The target is the ubiquitin-like protein NEDD8: MLIKVKTLTGKEIEIDIEPTDKVERIKERVEEKEGIPPQQQRLIYSGKQMNDEKTAVDYKIMGGSVLHLVLALRGGLRQ

The starting antibody Fv, numbered sequentially along each chain: VH: QVQLVQSGAEVKKPGASVKVSCKAFGYTFTSSIIHWVRQAPGQGLEWVGWIVPKFDITNYAQKFQGRVTMTRDTSISTAYMELSRLRSDDTAVYYCARFNEFPVTLGIWGQGTMVTVSS VL: DIQMTQSPSSVSASVGDRVTIACRASESIRKFLNWYQQRPGKAPQLLIYAASSLQSGVPSRFSGSGSGTDFTLTINSLQPEDFATYYCQQAFIDPLTFGGGTKLEIK

Predicted complex (target, then binder):
Amino acid sequence: MLIKVKTLTGKEIEIDIEPTDKVERIKERVEEKEGIPPQQQRLIYSGKQMNDEKTAVDYKIMGGSVLHLVLALRGGLRQ
Amino acid sequence: QVQLVQSGAEVKKPGASVKVSCKAFGYTFTSSIIHWVRQAPGQGLEWVGWIVPKFDITNYAQKFQGRVTMTRDTSISTAYMELSRLRSDDTAVYYCARFNEFPVTLGIWGQGTMVTVSS
Amino acid sequence: DIQMTQSPSSVSASVGDRVTIACRASESIRKFLNWYQQRPGKAPQLLIYAASSLQSGVPSRFSGSGSGTDFTLTINSLQPEDFATYYCQQAFIDPLTFGGGTKLEIK
């Protein structure tokens, strides 16, 4: 299913995920697309930070859902 | 110009609380994270926590859990840090800083707020 | 948490000297390391980000190097305004952590 990941500055990243994907796998998909290490990603859905060990279905994420990405401290990303 | 302006110095007794403000100018307040960092006299920098103003989401250093509350008022572009049950070792300059995503830095700092805790 | 160890804790130097400050992370932070300068009575100011990139307006006598766990800040041809305290900071993961600082004093 296709979802959107949106940064604080408004950049939108579209990724394809499965309902059974853990949040850590969602972060890996974001890395594949944008080069942001999963360790720097905080994903927010419904106003709450998402837990890496939970799945998309645990958060009731569906196609067209918008997740918010907040980057932890990072610099010089994108090898 | 982008700038963070903090509230004035405070003198408190042990057991009291202090609330420091940090007003943002020159950028969209909800487009970044505000970090709070303190510095005891003659000491290094110690991270207190951060707030994401857009979502009202906070993260606190473990040593401050239960004593610190970070809030914001987006209508006046202002972040707040409240520290309760003050003790003498909370005496420090408290800074707010704007977190940048690209590159990941604390690039803009407030001028600092001296909080003195004494009997 | 990632521990940041900075050395030396202080150094005395003269104008024109070359000074090197070391910073070590307890685990790999790749190149996600920042350096800050703090003059007495002032807020910290960003000098270097991503281990080696100079912030806009920072003189070229400042340079940074390293990756993984070991990082260095170098000041070539020390100037009077460079007498300050320098902090490294890992920018890889929360919680944010700083080195203990290096105070650079005039000899």

All structures and outcomes here are a model's predictions, not laboratory measurements.

Problem: What happens when the light-chain mutation L96F puts an aromatic ring in CDR-L3?

Solution: Computed binding stays about level. The leucine rests against target L73. Phenylalanine also reaches target R74 and G75, and its backbone hydrogen-bonds to those of R74 and G76. The pose shifts, bringing heavy-chain W47 and N59 against this C-terminal tail. The added contacts bring no clear gain, so leucine stays.

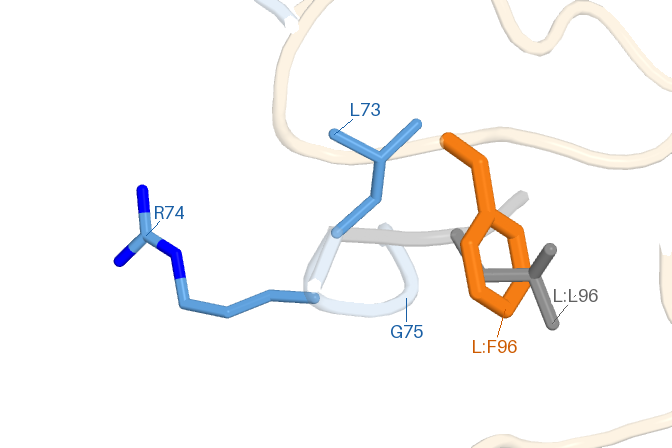
Light-chain L96F, with the old binder overlaid on the new pose, the old side chain gray, the new one orange and target L73, R74 and G75 blue. These views use one predicted model apiece and draw its polar contacts as dashes; some don't hold up in repeat predictions, and the text doesn't count them.

Problem: How does heavy-chain F99A, which removes a ring from CDR-H3, fare?

Solution: Predicted affinity is higher. Phenylalanine lies against target L71 and L73, whereas alanine makes no lasting contact. However, heavy-chain E101 now meets target T7 and hydrogen-bonds to it and to the L8 backbone. Removing bulk may let the loop settle into these polar interactions. This becomes the best design so far.

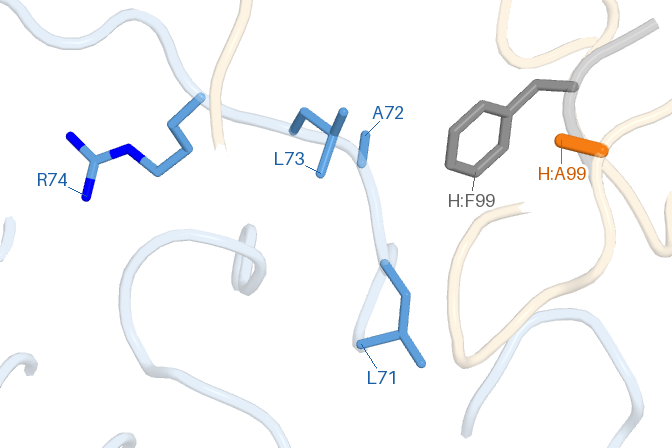
Heavy-chain F99A beside target L71, A72, L73 and R74.

Problem: What does the same trimming do in CDR-L1, with light-chain F32A?

Solution: It is expected to hurt. Alanine loses the ring's contact with target P37, and heavy-chain E101 loses hydrogen bonds to target T7 and the T9 backbone. The ring may steady the interface beyond its own patch, and it is retained.

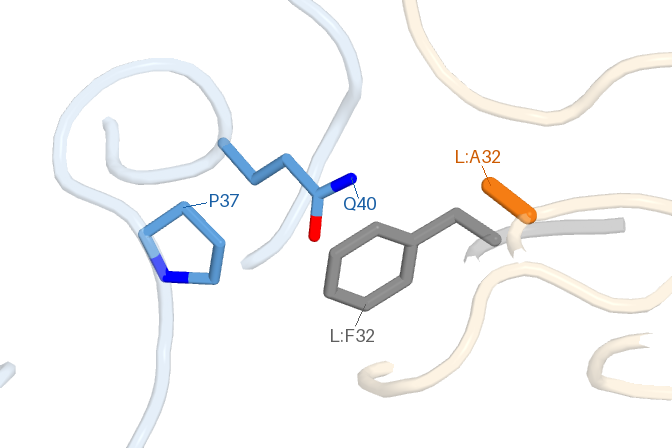
Light-chain F32A near target P37 and Q40.

Problem: Does heavy-chain I34M, a swap of hydrophobic residues in CDR-H1, matter?

Solution: The prediction is essentially unchanged. Neither residue holds a contact with the target, which probably explains the indifference. Isoleucine remains.

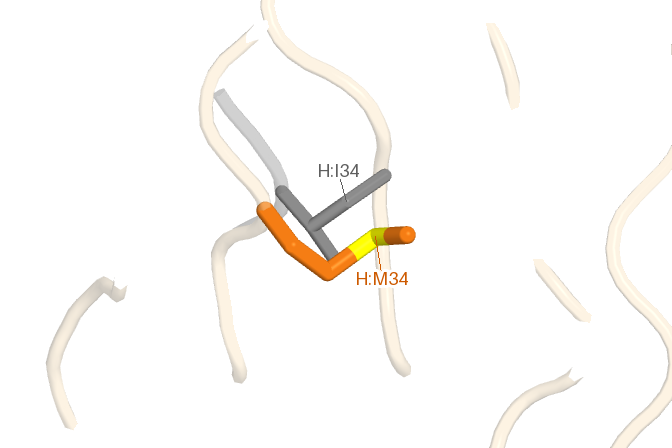
Heavy-chain I34M, with no target residue near enough to show.

Problem: What comes of light-chain L96T, which makes this CDR-L3 position smaller and more polar?

Solution: Computed binding goes up. Threonine sits against target L73 just as leucine does, so the contacts do not explain the gain. The mutation joins heavy-chain F99A in the best design so far.

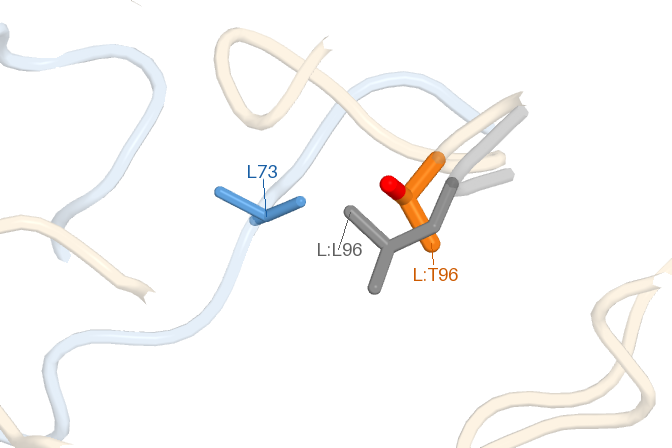
Light-chain L96T next to target L73.

Problem: What is the effect of heavy-chain F102Y, which adds a hydroxyl to a CDR-H3 ring?

Solution: This step comes out ahead in the prediction. The ring still lies on target I36, P37 and L71, while simple contact with G35 becomes a hydrogen bond to its backbone. That bond plausibly outweighs the loss of a salt bridge from light-chain R30 to target E31 and of light-chain T96's contact with target L73. Tyrosine is carried forward.

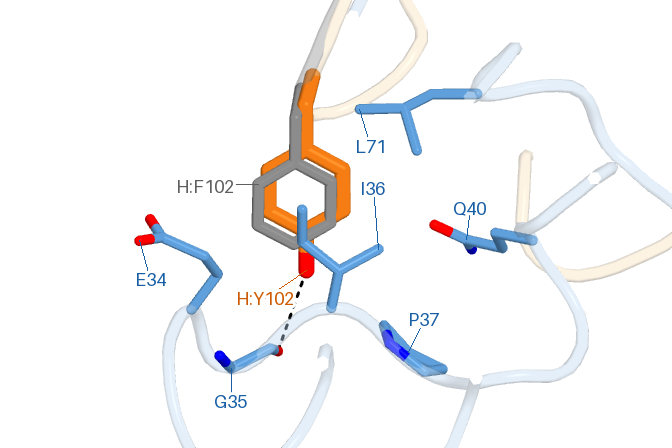
Heavy-chain F102Y among target G35, I36, P37 and L71.

Problem: How does the design respond to heavy-chain S32V, a nonpolar replacement in CDR-H1?

Solution: Predicted affinity is lower. Serine and valine both merely graze target L8, so the contacts leave the cause unclear. Serine is kept.

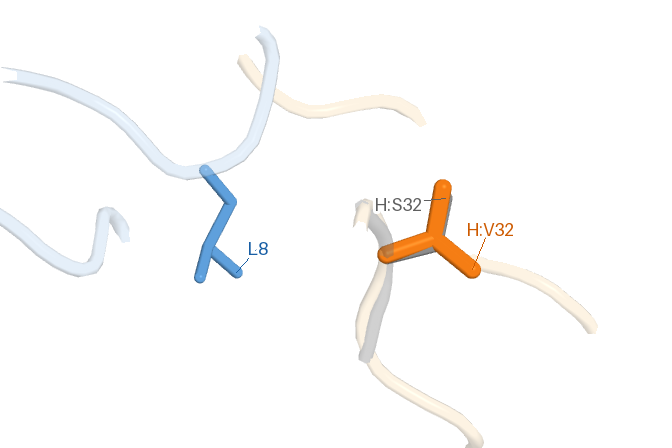
Heavy-chain S32V near target L8.

Problem: What if light-chain I93Q brings an amide into CDR-L3?

Solution: The variant is inferior by the score. Isoleucine brushes target Q39, L73 and R74, and glutamine only Q39 and L73. Light-chain R30 regains its salt bridge with target E31, and light-chain T96 its contact with target L73, yet recovering these does not compensate. The mutation is dropped.

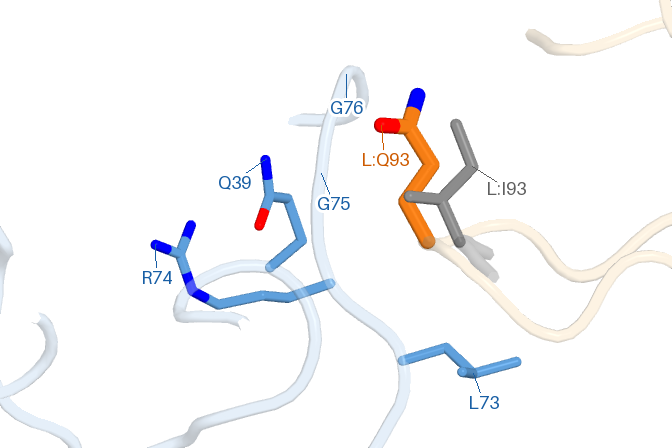
Light-chain I93Q with target Q39 and the tail from L73 to G76.

Problem: How does heavy-chain F55M, trading a CDR-H2 ring for a flexible chain, compare?

Solution: Computed binding goes down. Phenylalanine spans the target's hydrophobic patch of L8, I44, H68 and V70. Methionine holds I44 and H68 but lets go of L8 and V70, suggesting that the ring's breadth matters as well as its nonpolar character. Phenylalanine stays.

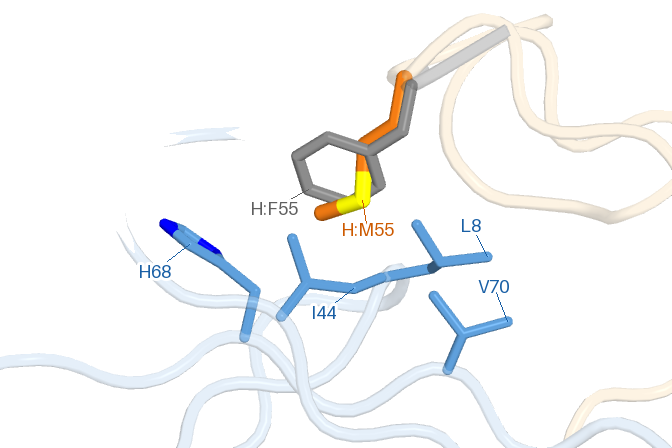
Heavy-chain F55M facing target L8, I44, H68 and V70.

Problem: What does a large aromatic group do in CDR-L3, as light-chain I93W?

Solution: It comes out behind in the prediction. Tryptophan only skims target Q39 and L73, as isoleucine does, and exchanges a faint touch on R74 for one on R78. Light-chain T96 returns to target L73, but the backbone of light-chain F92 loses its hydrogen bond to target Q40. Since glutamine also falls short, isoleucine may better support the loop's shape, and it remains.

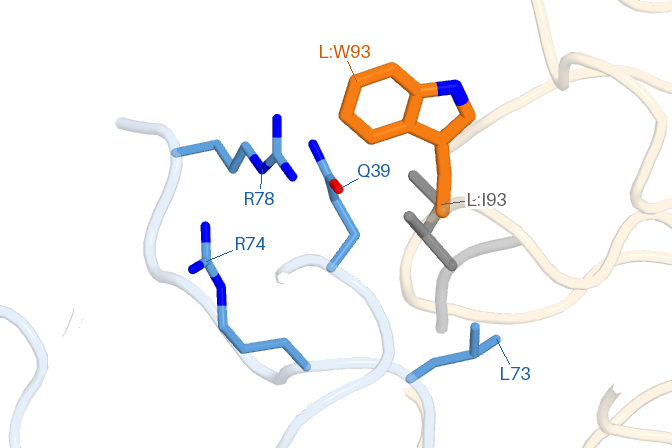
Light-chain I93W near target Q39, L73, R74 and R78.

Problem: What follows when heavy-chain F55K places a positive charge in CDR-H2?

Solution: Predicted affinity is much lower. Of the ring's contacts with target L8, I44, H68 and V70, only a glancing one with H68 survives, and heavy-chain I57 parts from target Q49. Lysine is rejected. It probably does worse than methionine because a charge is costly to bury against a nonpolar surface.

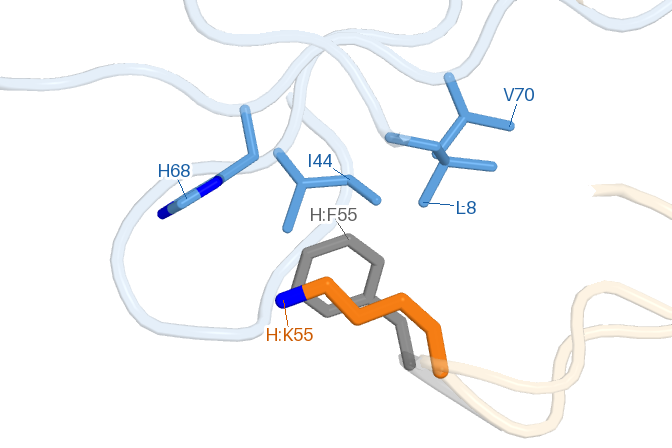
Heavy-chain F55K beside target L8, I44, H68 and V70.

Problem: How does a charge reversal in CDR-L3, light-chain D94K, play out?

Solution: It is expected to hurt badly. Aspartate lies against target L73 and R74, while the lysine variant has no reliable pose from which to read contacts. Repulsion from target R74 is one possible cause. Aspartate is kept.

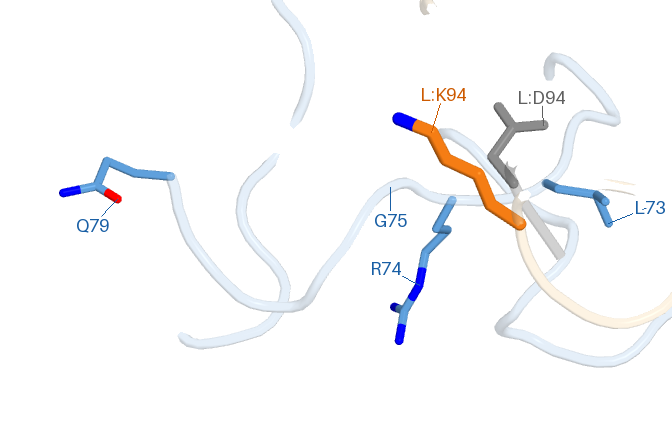
Light-chain D94K with target L73, R74, G75 and Q79.

Problem: And what of light-chain D94I, with an uncharged, branched side chain at that position?

Solution: This step is far inferior by the score and is discarded. With aspartate no longer meeting target L73 and R74, the model again cannot place the antibody with confidence. Isoleucine is neutral, so repulsion alone cannot explain both results.

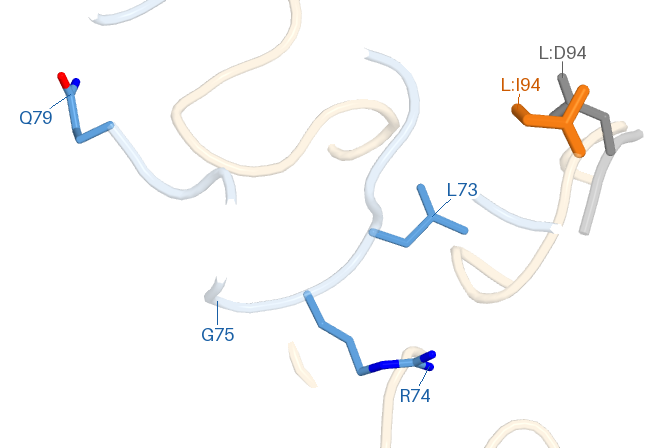
Light-chain D94I alongside target L73, R74, G75 and Q79.

Problem: Where does light-chain F32V, a compact hydrophobic replacement in CDR-L1, leave the design?

Solution: Computed binding goes down sharply. Phenylalanine covers target P37 and Q40, but valine meets G75 in a shifted pose. Light-chain D94 gains a salt bridge with target R42, while hydrogen bonds vanish between heavy-chain E101 and the target L8 backbone, and between the light-chain A91 backbone and target Q40. As the alanine result also suggests, the ring seems to hold the antibody in register. It stays.

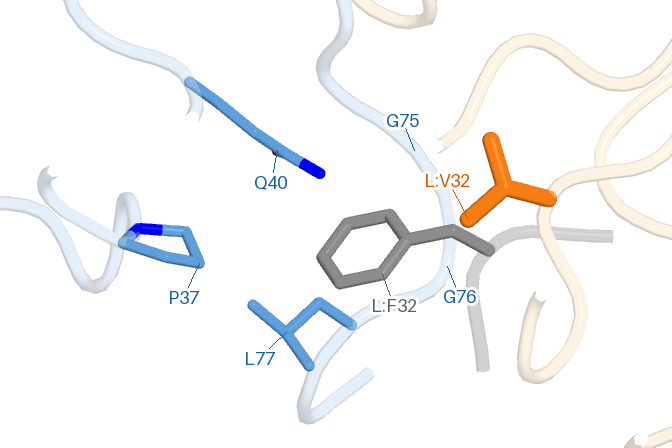
Light-chain F32V with target P37, Q40, G75, G76 and L77.

Problem: What happens when heavy-chain V104P constrains the CDR-H3 backbone?

Solution: The design falls far behind in the prediction. Valine rests on target L73, whereas proline only grazes L73 and R74. The pose moves, with light-chain I93 meeting target Q39 and light-chain D94 pairing with target R42. Meanwhile heavy-chain E101 loses its hydrogen bond to the target T9 backbone, and heavy-chain Y102 leaves target P37. Proline probably distorts the loop, and valine is retained.

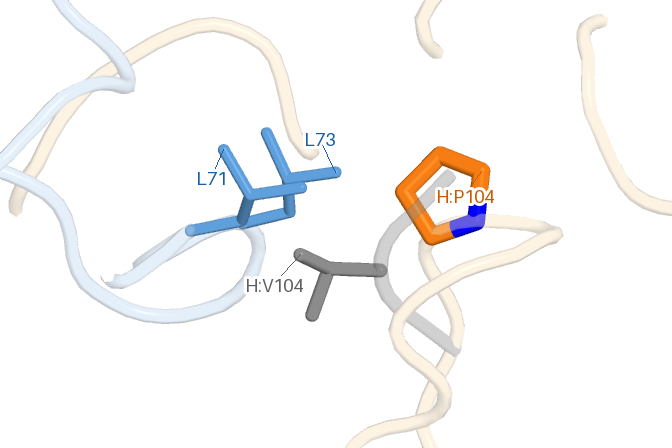
Heavy-chain V104P near target L71 and L73.

Problem: How does light-chain D94L, nonpolar but close to aspartate in shape, do in CDR-L3?

Solution: Predicted affinity is far lower. Aspartate's contacts with target L73 and R74 give way to an uncertain pose. Lysine, isoleucine and leucine all remove the carboxylate, which suggests that this group matters, either beside the target's basic tail or in shaping the loop. Aspartate remains.

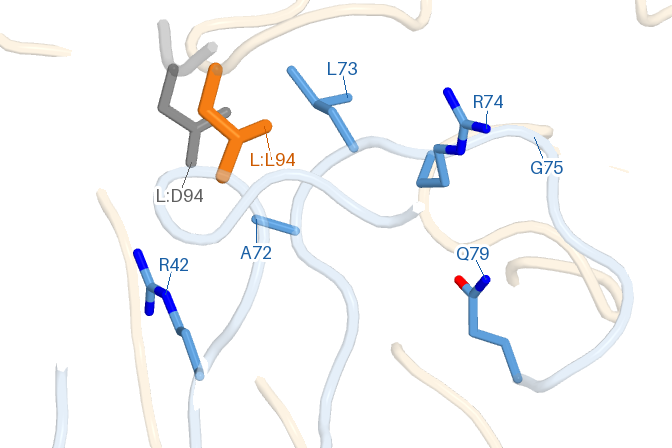
Light-chain D94L with target R42, A72, L73, R74, G75 and Q79.

Problem: What results from light-chain R30Y, which exchanges a CDR-L1 charge for a ring?

Solution: Computed binding goes down. Arginine lightly touches target P37, and tyrosine finds no stable partner, although light-chain D94 gains a salt bridge with target R42 and contact with G75. Losing a positive charge near target E31 might contribute, but the best design so far has no salt bridge there. Arginine stays.

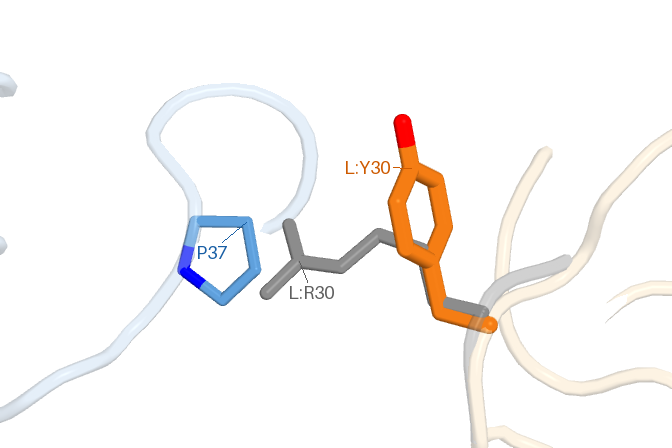
Light-chain R30Y near target P37.

The best design overall carries heavy-chain F99A and F102Y with light-chain L96T, and comes out far ahead of the start in the prediction: VH: QVQLVQSGAEVKKPGASVKVSCKAFGYTFTSSIIHWVRQAPGQGLEWVGWIVPKFDITNYAQKFQGRVTMTRDTSISTAYMELSRLRSDDTAVYYCARANEYPVTLGIWGQGTMVTVSS VL: DIQMTQSPSSVSASVGDRVTIACRASESIRKFLNWYQQRPGKAPQLLIYAASSLQSGVPSRFSGSGSGTDFTLTINSLQPEDFATYYCQQAFIDPTTFGGGTKLEIK

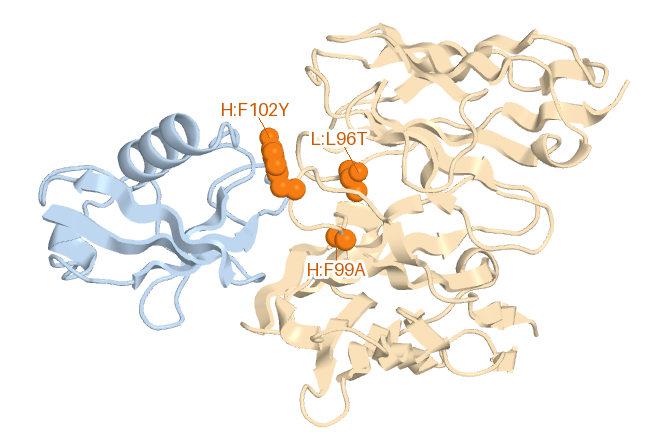
The final complex, with the target pale blue, the antibody pale orange and the mutated side chains as orange spheres.

The predictions favor aromatic rings on the target's nonpolar surfaces: phenylalanine at heavy-chain 55 across target L8, I44, H68 and V70, phenylalanine at light-chain 32 on target P37 and Q40, and tyrosine at heavy-chain 102, which also hydrogen-bonds to the target G35 backbone. Along the target's tail, they prefer valine at heavy-chain 104 and aspartate at light-chain 94. Smaller residues are favored at light-chain 96, with threonine, and at heavy-chain 99, where alanine appears to let heavy-chain E101 bond to the target's T7 to T9 loop.

They disfavor shrinking the rings at heavy-chain 55 or light-chain 32, putting lysine on the hydrophobic patch, replacing light-chain D94, or introducing proline at heavy-chain 104. Even the lightly engaged heavy-chain S32 and light-chain R30 and I93 are preferred to the replacements tried. Extra contacts gained through a shifted pose bring no predicted benefit in these steps.